# Reviewing a minibinder for bacterial ribosomal protein uS5

The binder covers a patch of uS5, a protein of the bacterial small ribosomal subunit, where beta strands lie alongside a helix. This surface combines hydrophobic side chains, exposed backbone groups and a border of acidic and basic residues.

Target sequence: MSRNDNRKNRGSRRERSDFDQKLLDLARVTRVVKGGRRFRFRATLVIGDRKGRVGVGVSKGSDVSDAIQKSFNDAKKHLINVKMKGSTISHEVLMKLGSAKILIKPAAKGRGIIAGGAVRAVMELAGIKDVVSKSFRTSNKLNVARATVEALKALKEPR

The starting binder is a three-helix protein of 63 residues: GREEYLRVLRRLRDVMGDNPEIRRAVEEEIRRVEGIDPEADRGFDREQIRFLPRLVEEQARSQ

A model of the two together, with the target as the first chain:
């Protein structure tokens, strides 16, 4: 007698299993809405498959798990497909988004990711292995991550 | 449940290396959950904590 339903507890691993995650920020917040519901945390998350798909999400939640799950769902809504050139990108992009201003540049194979933390997280989860970046203005992790995603969106087809 | 959530939270705290802001937030959540009476533990949705183990694994690889 073999009970397969006891061993199929993995049916809820749908899209989550396709993406790796990196937590960029987790901060305590205090917000009480009408009805008494309280959001205690805000999470900022990068997700990606390391094969060209990457996204950034942010959400508030009642606990840490809730905030992270909602941030994952938010990141999925903003996924992009990066036009990579092998392990790097095909051309440089200067991107401004809010107070963030970043430059990303191609790098030779083997140079690695030369980037600050938020940019590095986005590049790693996108699957980019060789890239140089410079950030000019801000240390706000969310804005820098979003600017990086926008810069990657602006890449033209490699040829 | 409560004990599963605490185990995952403690692992998350441990892999947050040089990120003191995240560690502090996770430590605060651990203290909150530890303060919940184990005998009255009825509110922890197993589905809600399912995503944390994958995050912990990824953070450990990046550190």
């Amino acid at each position: 007698m073999s009970r397969n339903d006891n061993r199929k507890n993995r049916g809820s691993r749908r899209e989550r299993s396709d993406f790796d995650q990196k937590l960029l920020d987790l901060a305590r917040v205090t917000r009480v809405v009408k009805g008494g519901r309280r959001f205690r945390f805000r999470a900022t998350l990068v997700i990606g498959d390391r094969k060209g798909r990457v996204g950034v999400g942010v959400s508030k939640g009642s606990d840490v798990s809730d905030a992270i799950q909602k941030s994952f769902n938010d990141a999925k809504k903003h996924l992009i497909n990066v036009k990579m050139k092998g392990s790097t990108i095909s051309h440089e992009v200067l991107m401004k988004l809010g107070s963030a201003k970043i430059l990303i540049k191609p790098a030779a194979k083997g140079r690695g990711i030369i980037a600050g933390g938020a940019v590095r997280a986005v590049m790693e989860l996108a699957g980019i292995k060789d890239v140089v970046s410079k950030s000019f203005r801000t240390s706000n992790k969310l804005n820098v991550a979003r600017a990086t995603v926008e810069a990657l969106k602006a890449l033209k087809e490699p040829r | 449940g409560r004990e599963e959530y605490l185990r995952v939270l403690r692992r998350l705290r441990d892999v947050m290396g040089d990120n003191p802001e995240i560690r502090r937030a996770v430590e605060e959540e651990i203290r909150r959950v530890e303060g919940i009476d184990p005998e009255a533990d009825r509110g922890f949705d197993r589905e809600q904590i399912r995503f944390l183990p994958r995050l912990v694994e990824e953070q450990a690889r990046s550190q």

All structures and binding effects described here are predicted by computation, not measured in a laboratory. Each trial is compared with the baseline, the best design up to that point.

## Trial 1: Q48K/F51R

Q48K/F51R, in binder helix 3, gives a better predicted binder. Position 48 keeps its backbone hydrogen bond to target S65. F51 lies against target R16 and Q69, whereas the arginine rests on target Q21 and F72. Elsewhere, binder L55 gains contact with target L45, while binder I22 loses target L23. Neither change can be credited separately, and both enter the baseline.

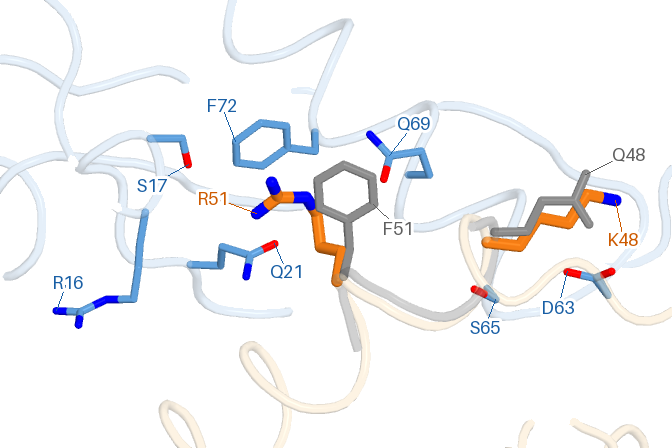
Q48K/F51R is shown near target R16, Q21, S65, Q69 and F72, with old side chains gray, new ones orange and target residues blue. The close-ups each come from a single predicted structure, whose polar contacts are dashed; some don't hold up in repeat predictions, and the text doesn't count them.

## Trial 2: E28A/L55F

With E28A/L55F, predicted binding is stronger. In helix 2, alanine gives up the salt bridge from binder E28 to target R28 but still touches that residue. In helix 3, F55 retains leucine's contacts with target Q21, L23, L45 and I68, though not K22. The ring may fill this largely hydrophobic site more fully, although the paired changes leave that uncertain. Binder I22 also regains target L23, and binder K48 forms a salt bridge with target D66. Both changes are kept.

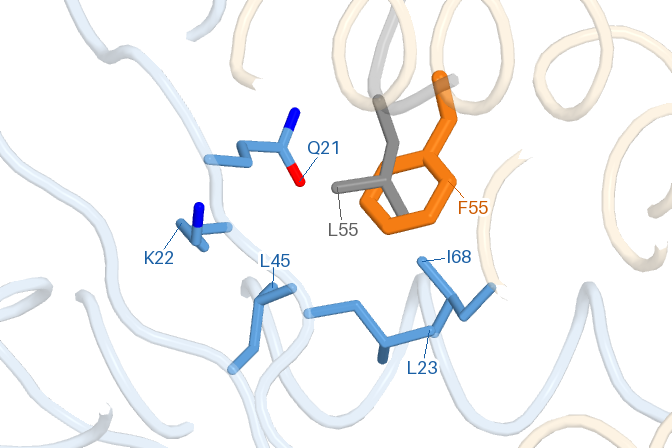
L55F appears among target Q21, K22, L23, L45 and I68.

## Trial 3: E29D

E29D, in helix 2, is predicted to stabilize the complex. Both acids sit against target F41, D63 and V64, but aspartate adds a hydrogen bond to the V64 backbone that the baseline lacks. The shorter side chain probably places its carboxylate better at the start of the target helix. Binder Y5 also recovers its hydrogen bond to the target S65 backbone, and binder R32 pairs with target D63. D29 is carried forward.

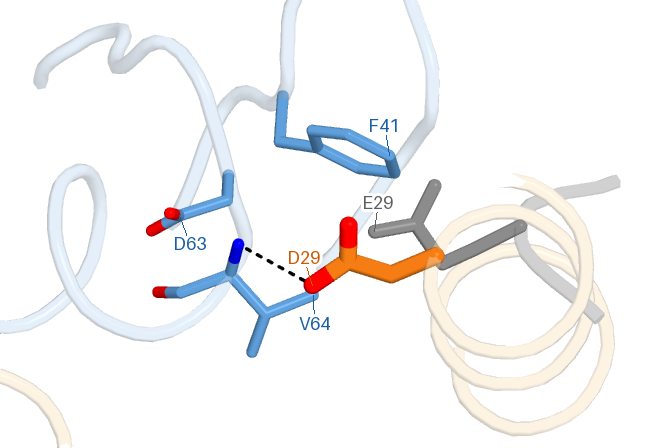
E29D is drawn beside target F41, D63 and V64.

## Trial 4: A25E/E58P

A25E/E58P is a much poorer predicted binder and is dropped. No reliable bound arrangement emerges, so only the old contacts offer clues. Binder A25, in helix 2, fits against target L26 and A27, where glutamate may be too large and polar. Binder E58 hydrogen-bonds to the target Q21 backbone, and proline could both remove that bond and distort helix 3.

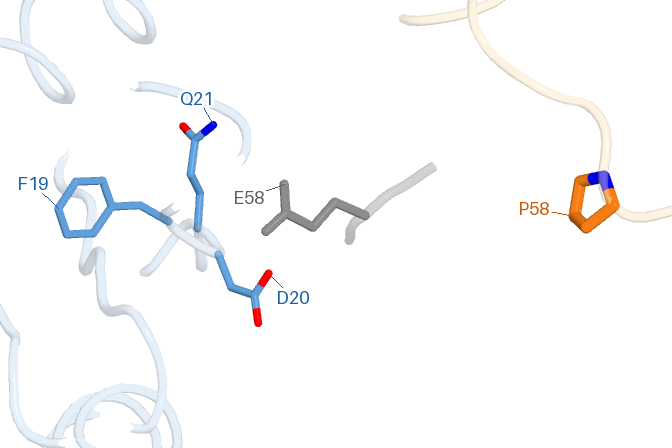
E58P is overlaid on the baseline pose near target F19, D20 and Q21.

## Trial 5: L9R/F55L

Predicted affinity is far lower with L9R/F55L, and the baseline stands. The variant cannot be placed on the target with confidence. Binder L9, in helix 1, normally touches target V64, so arginine would bring a charge into a hydrophobic contact. F55L takes the ring away from target L23, L45 and I68. Earlier designs tolerate leucine there, which makes L9R the likelier cause, though it is not tested alone.

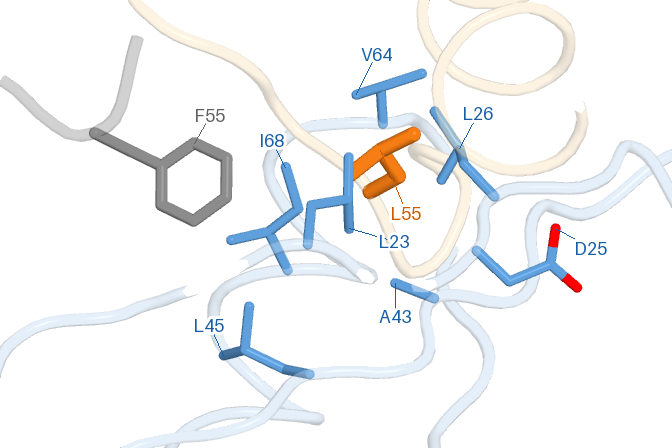
F55L is superimposed on the baseline pose, with target residues including L23, L45, V64 and I68.

## Trial 6: N19E/L52R

The N19E/L52R variant is predicted to bind much worse and is set aside. Its position on the target is uncertain. In the baseline, binder loop residue N19 only grazes target L24 and K141, while binder L52 in helix 3 rests on target S65. A long, charged arginine might disrupt that packing, but the effects of the two changes cannot be separated.

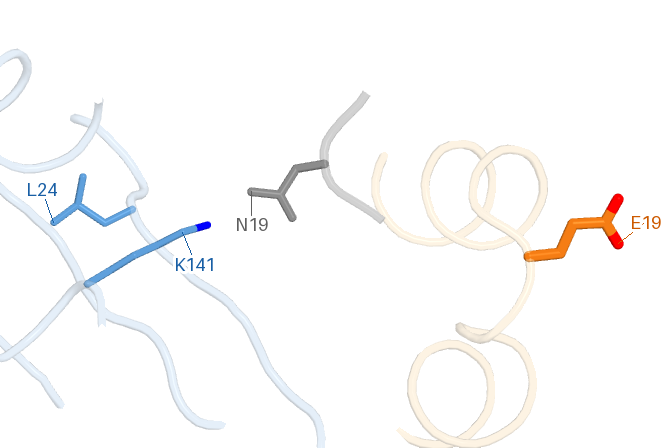
N19E is laid onto the baseline pose beside target L24 and K141.

## Trial 7: F55S

F55S alone makes predicted binding far weaker. Serine still reaches target Q21 but loses the ring's contacts with target L23, L45 and I68. Binder I22 also parts from target L23, and binder Q59 loses its hydrogen bond to the target Q21 backbone. A small polar residue apparently leaves the hydrophobic site unfilled and loosens its neighbors. F55 stays.

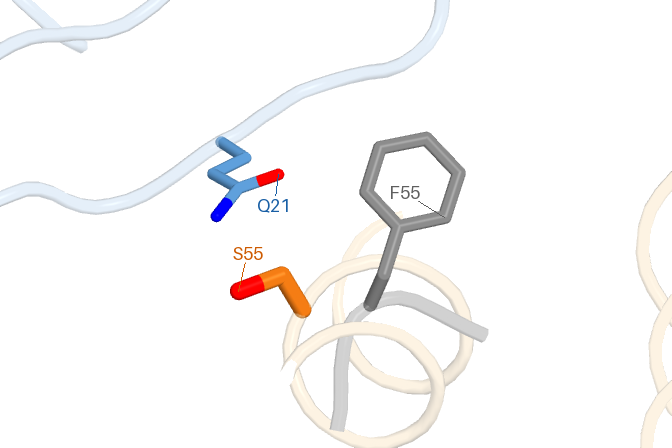
F55S is shown by target Q21, with the old binder laid onto the new pose.

## Trial 8: E21R/R54A

Predicted affinity is higher with E21R/R54A. In helix 2, binder E21 sits near the similarly charged target D25, and arginine turns that pairing into a salt bridge, despite lying close to target R42. Position 54, in helix 3, has no consistent target contact before or after. The charge reversal is the more plausible explanation, but it is not isolated. Both changes join the baseline.

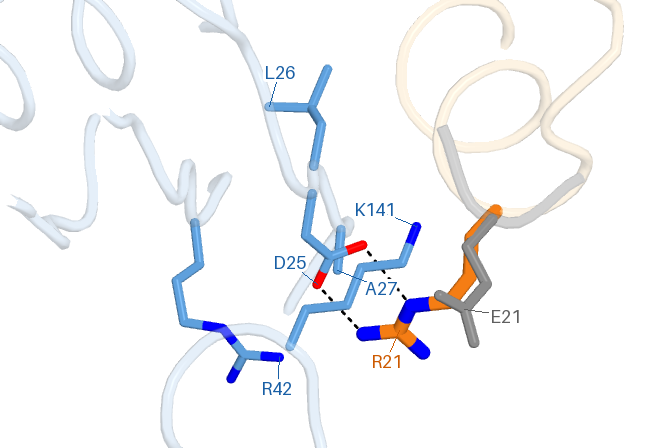
E21R is pictured with target D25, L26, A27, R42 and K141.

## Trial 9: L12F

L12F, in helix 1, leaves predicted binding essentially unchanged. Leucine only brushes target V64, whereas phenylalanine reaches target L23, V64 and I68. The contacts do not explain why this extra packing brings no benefit. The baseline keeps L12.

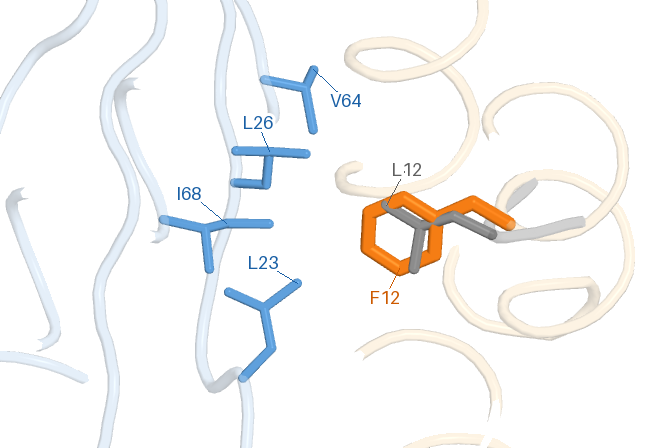
L12F is seen near target L23, L26, V64 and I68.

## Trial 10: I49A/E58D

I49A/E58D, in helix 3, yields a poorer predicted binder and is not kept. Alanine loses a marginal contact with target S65. Binder E58 lies against target D20 and Q21 and hydrogen-bonds to the Q21 backbone, but aspartate scarcely reaches Q21, suggesting that it is too short. The backbone hydrogen bond from binder K48 to target S65 also disappears, so either change may contribute.

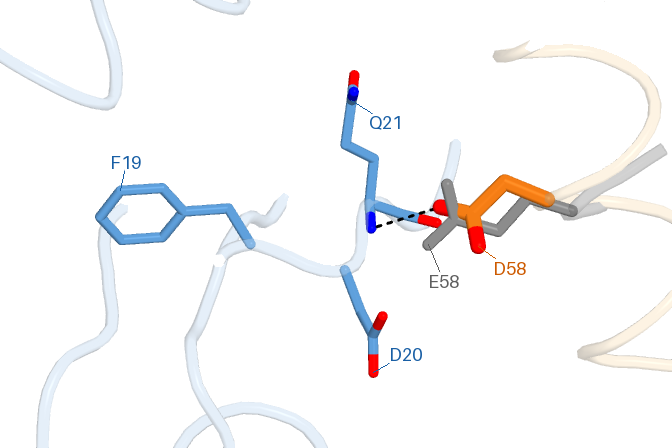
E58D is displayed alongside target F19, D20 and Q21.

## Trial 11: R51E/L52G

R51E/L52G is predicted to destabilize the complex severely and is discarded. No dependable binding mode is found. In the current baseline, binder R51 forms a salt bridge with target E15 and leans on target R16, so glutamate could be repelled by E15. Glycine would remove the packing of binder L52 on target S65 and may also weaken helix 3.

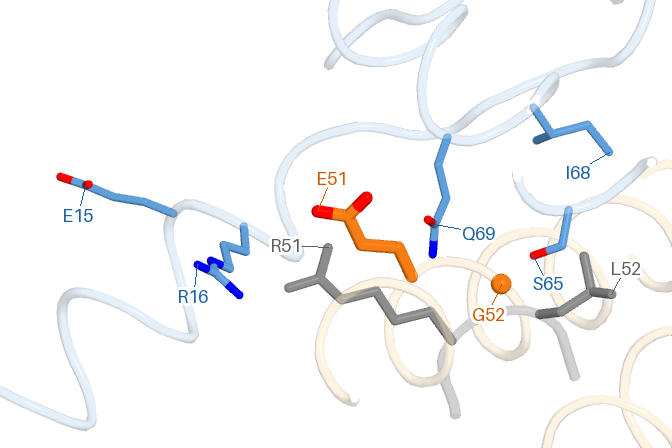
R51E/L52G is shown with target E15, R16, S65, I68 and Q69.

## Trial 12: E58M

With E58M alone, the design is predicted to bind far worse, so E58 stays. The variant has no well-defined placement. Methionine removes a negative charge near target D20, which might look helpful, but it cannot reproduce the carboxylate's hydrogen bonding. The bond to the target Q21 backbone seems to outweigh that repulsion.

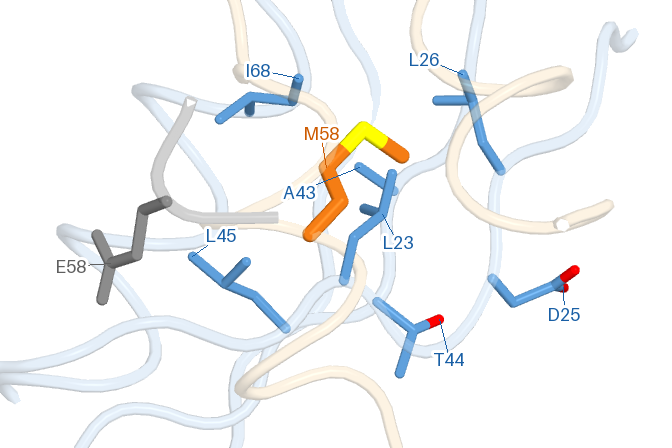
E58M is overlaid on the baseline pose, with target residues including L23, D25, L45 and I68.

## Trial 13: F55W/Q59M

Predicted binding is much weaker for F55W/Q59M, and neither change is retained. In the baseline, F55 occupies the hydrophobic site and Q59 hydrogen-bonds to the backbone of target Q21 and L23. The changed binder shifts, leaving neither new residue in lasting contact, and binder K48 and E58 lose their hydrogen bonds too. Tryptophan may be too bulky, the glutamine amide may be needed, or both.

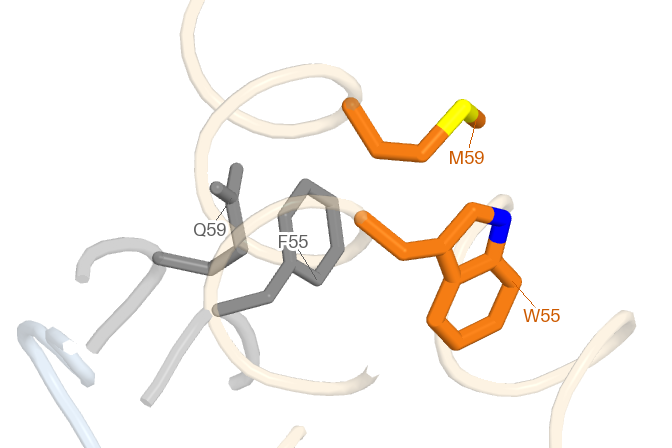
F55W/Q59M is shown with the old binder laid onto the new pose and no target residue near enough to draw.

## Trial 14: R46P/E58M

R46P/E58M produces a far poorer predicted binder and is rejected. Binder R46 has no regular target contact, and proline only skims target S65. The binder moves, M58 loses glutamate's hold on target D20 and Q21, and binder I22, K48 and F55 also lose contacts. Proline may disturb helix 3, but trial 12 shows that E58M suffices for a large predicted loss.

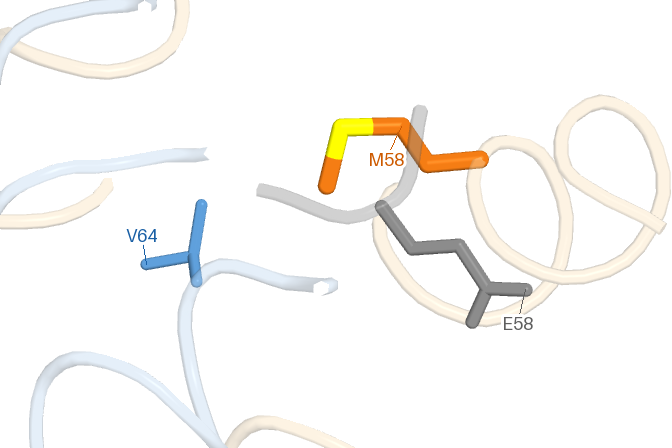
E58M is drawn with target V64, the old binder being superimposed on the new pose.

## Trial 15: I22A/F55Y

For I22A/F55Y, predicted affinity is much lower, leaving the baseline in place. No convincing complex is modelled. Alanine would likely shrink the contact that binder I22 makes with target L23, D25 and L26. Tyrosine would add a hydroxyl near target L23, L45 and I68, perhaps without a polar partner. Either could account for the loss.

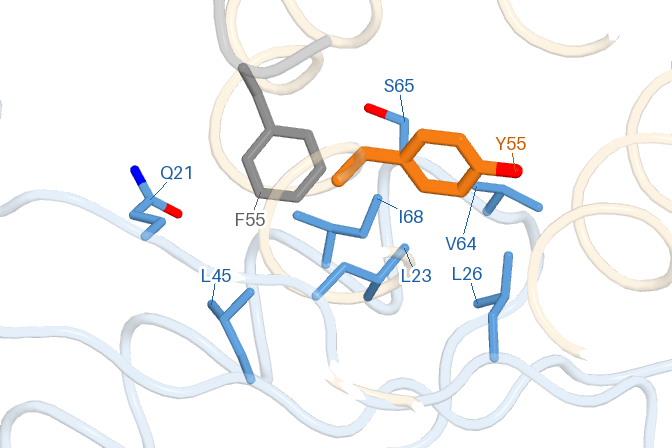
F55Y is laid onto the baseline pose among target residues including Q21, L23, L45 and I68.

## Trial 16: R32E/R46E

R32E/R46E is predicted to bind worse and is not adopted. Binder position 32, in helix 2, trades a salt bridge with target D63 for one with target R40, while position 46 stays out of steady contact. The contacts give no clear explanation, although losing R32 may leave the neighboring negative charges of binder D29 and target D63 less well balanced.

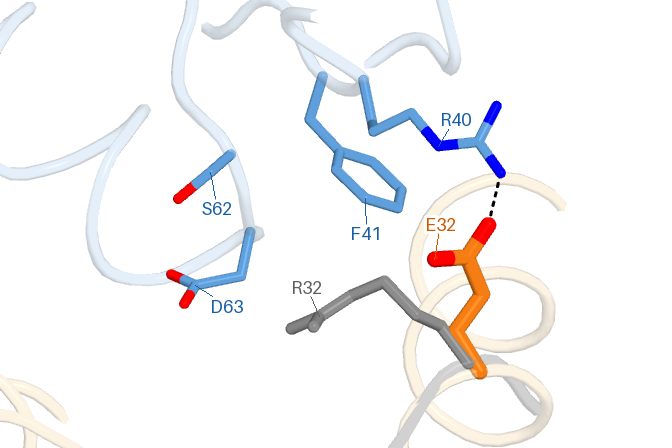
R32E appears near target R40, F41, S62 and D63.

## The resulting design: E21R/E28A/E29D/Q48K/F51R/R54A/L55F

The best design overall comes from trial 8 and includes the changes from trials 1, 2 and 3. It is a far better predicted binder than the starting design, and its interface is modelled with confidence.

Final sequence: GREEYLRVLRRLRDVMGDNPRIRRAVEADIRRVEGIDPEADRGFDREKIRRLPAFVEEQARSQ

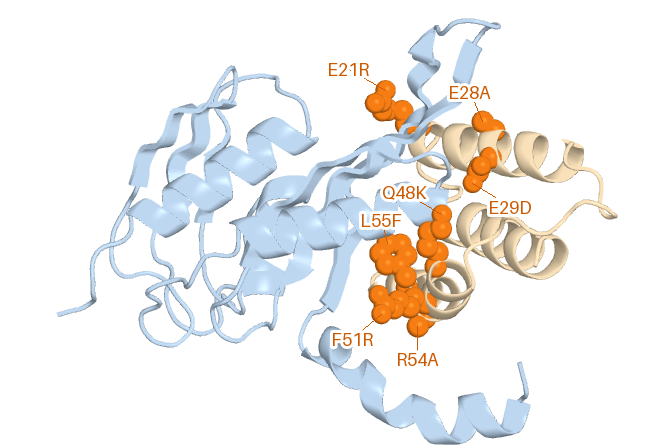
The whole final complex shows the target in pale blue, the binder in pale orange and the side chains that differ from the start as orange spheres.

## What this target wants from a binder

The predictions favor a hydrophobic center, with phenylalanine at binder position 55 against target L23, L45 and I68. Aliphatic residues surround it: binder L9 on target V64, binder I22 on target L23 and L26, binder L52 on target S65, and the small binder A25 against the target strand.

They also favor polar side chains of suitable length to reach exposed target backbone: aspartate at binder position 29 for target V64, and glutamate at 58 for target Q21. Binder Y5 and Q59 make similar bonds. At the edge, the favored design has arginines at 21, 32 and 51 opposite target D25, D63 and E15, respectively.

The clearest things to avoid are a small polar residue at binder position 55 and methionine at 58. Paired changes also caution against larger rings at 55, new charges at 9, 25 or 52, and proline or glycine in helix 3. Extra hydrophobic contact, as with L12F, does not by itself ensure higher predicted affinity.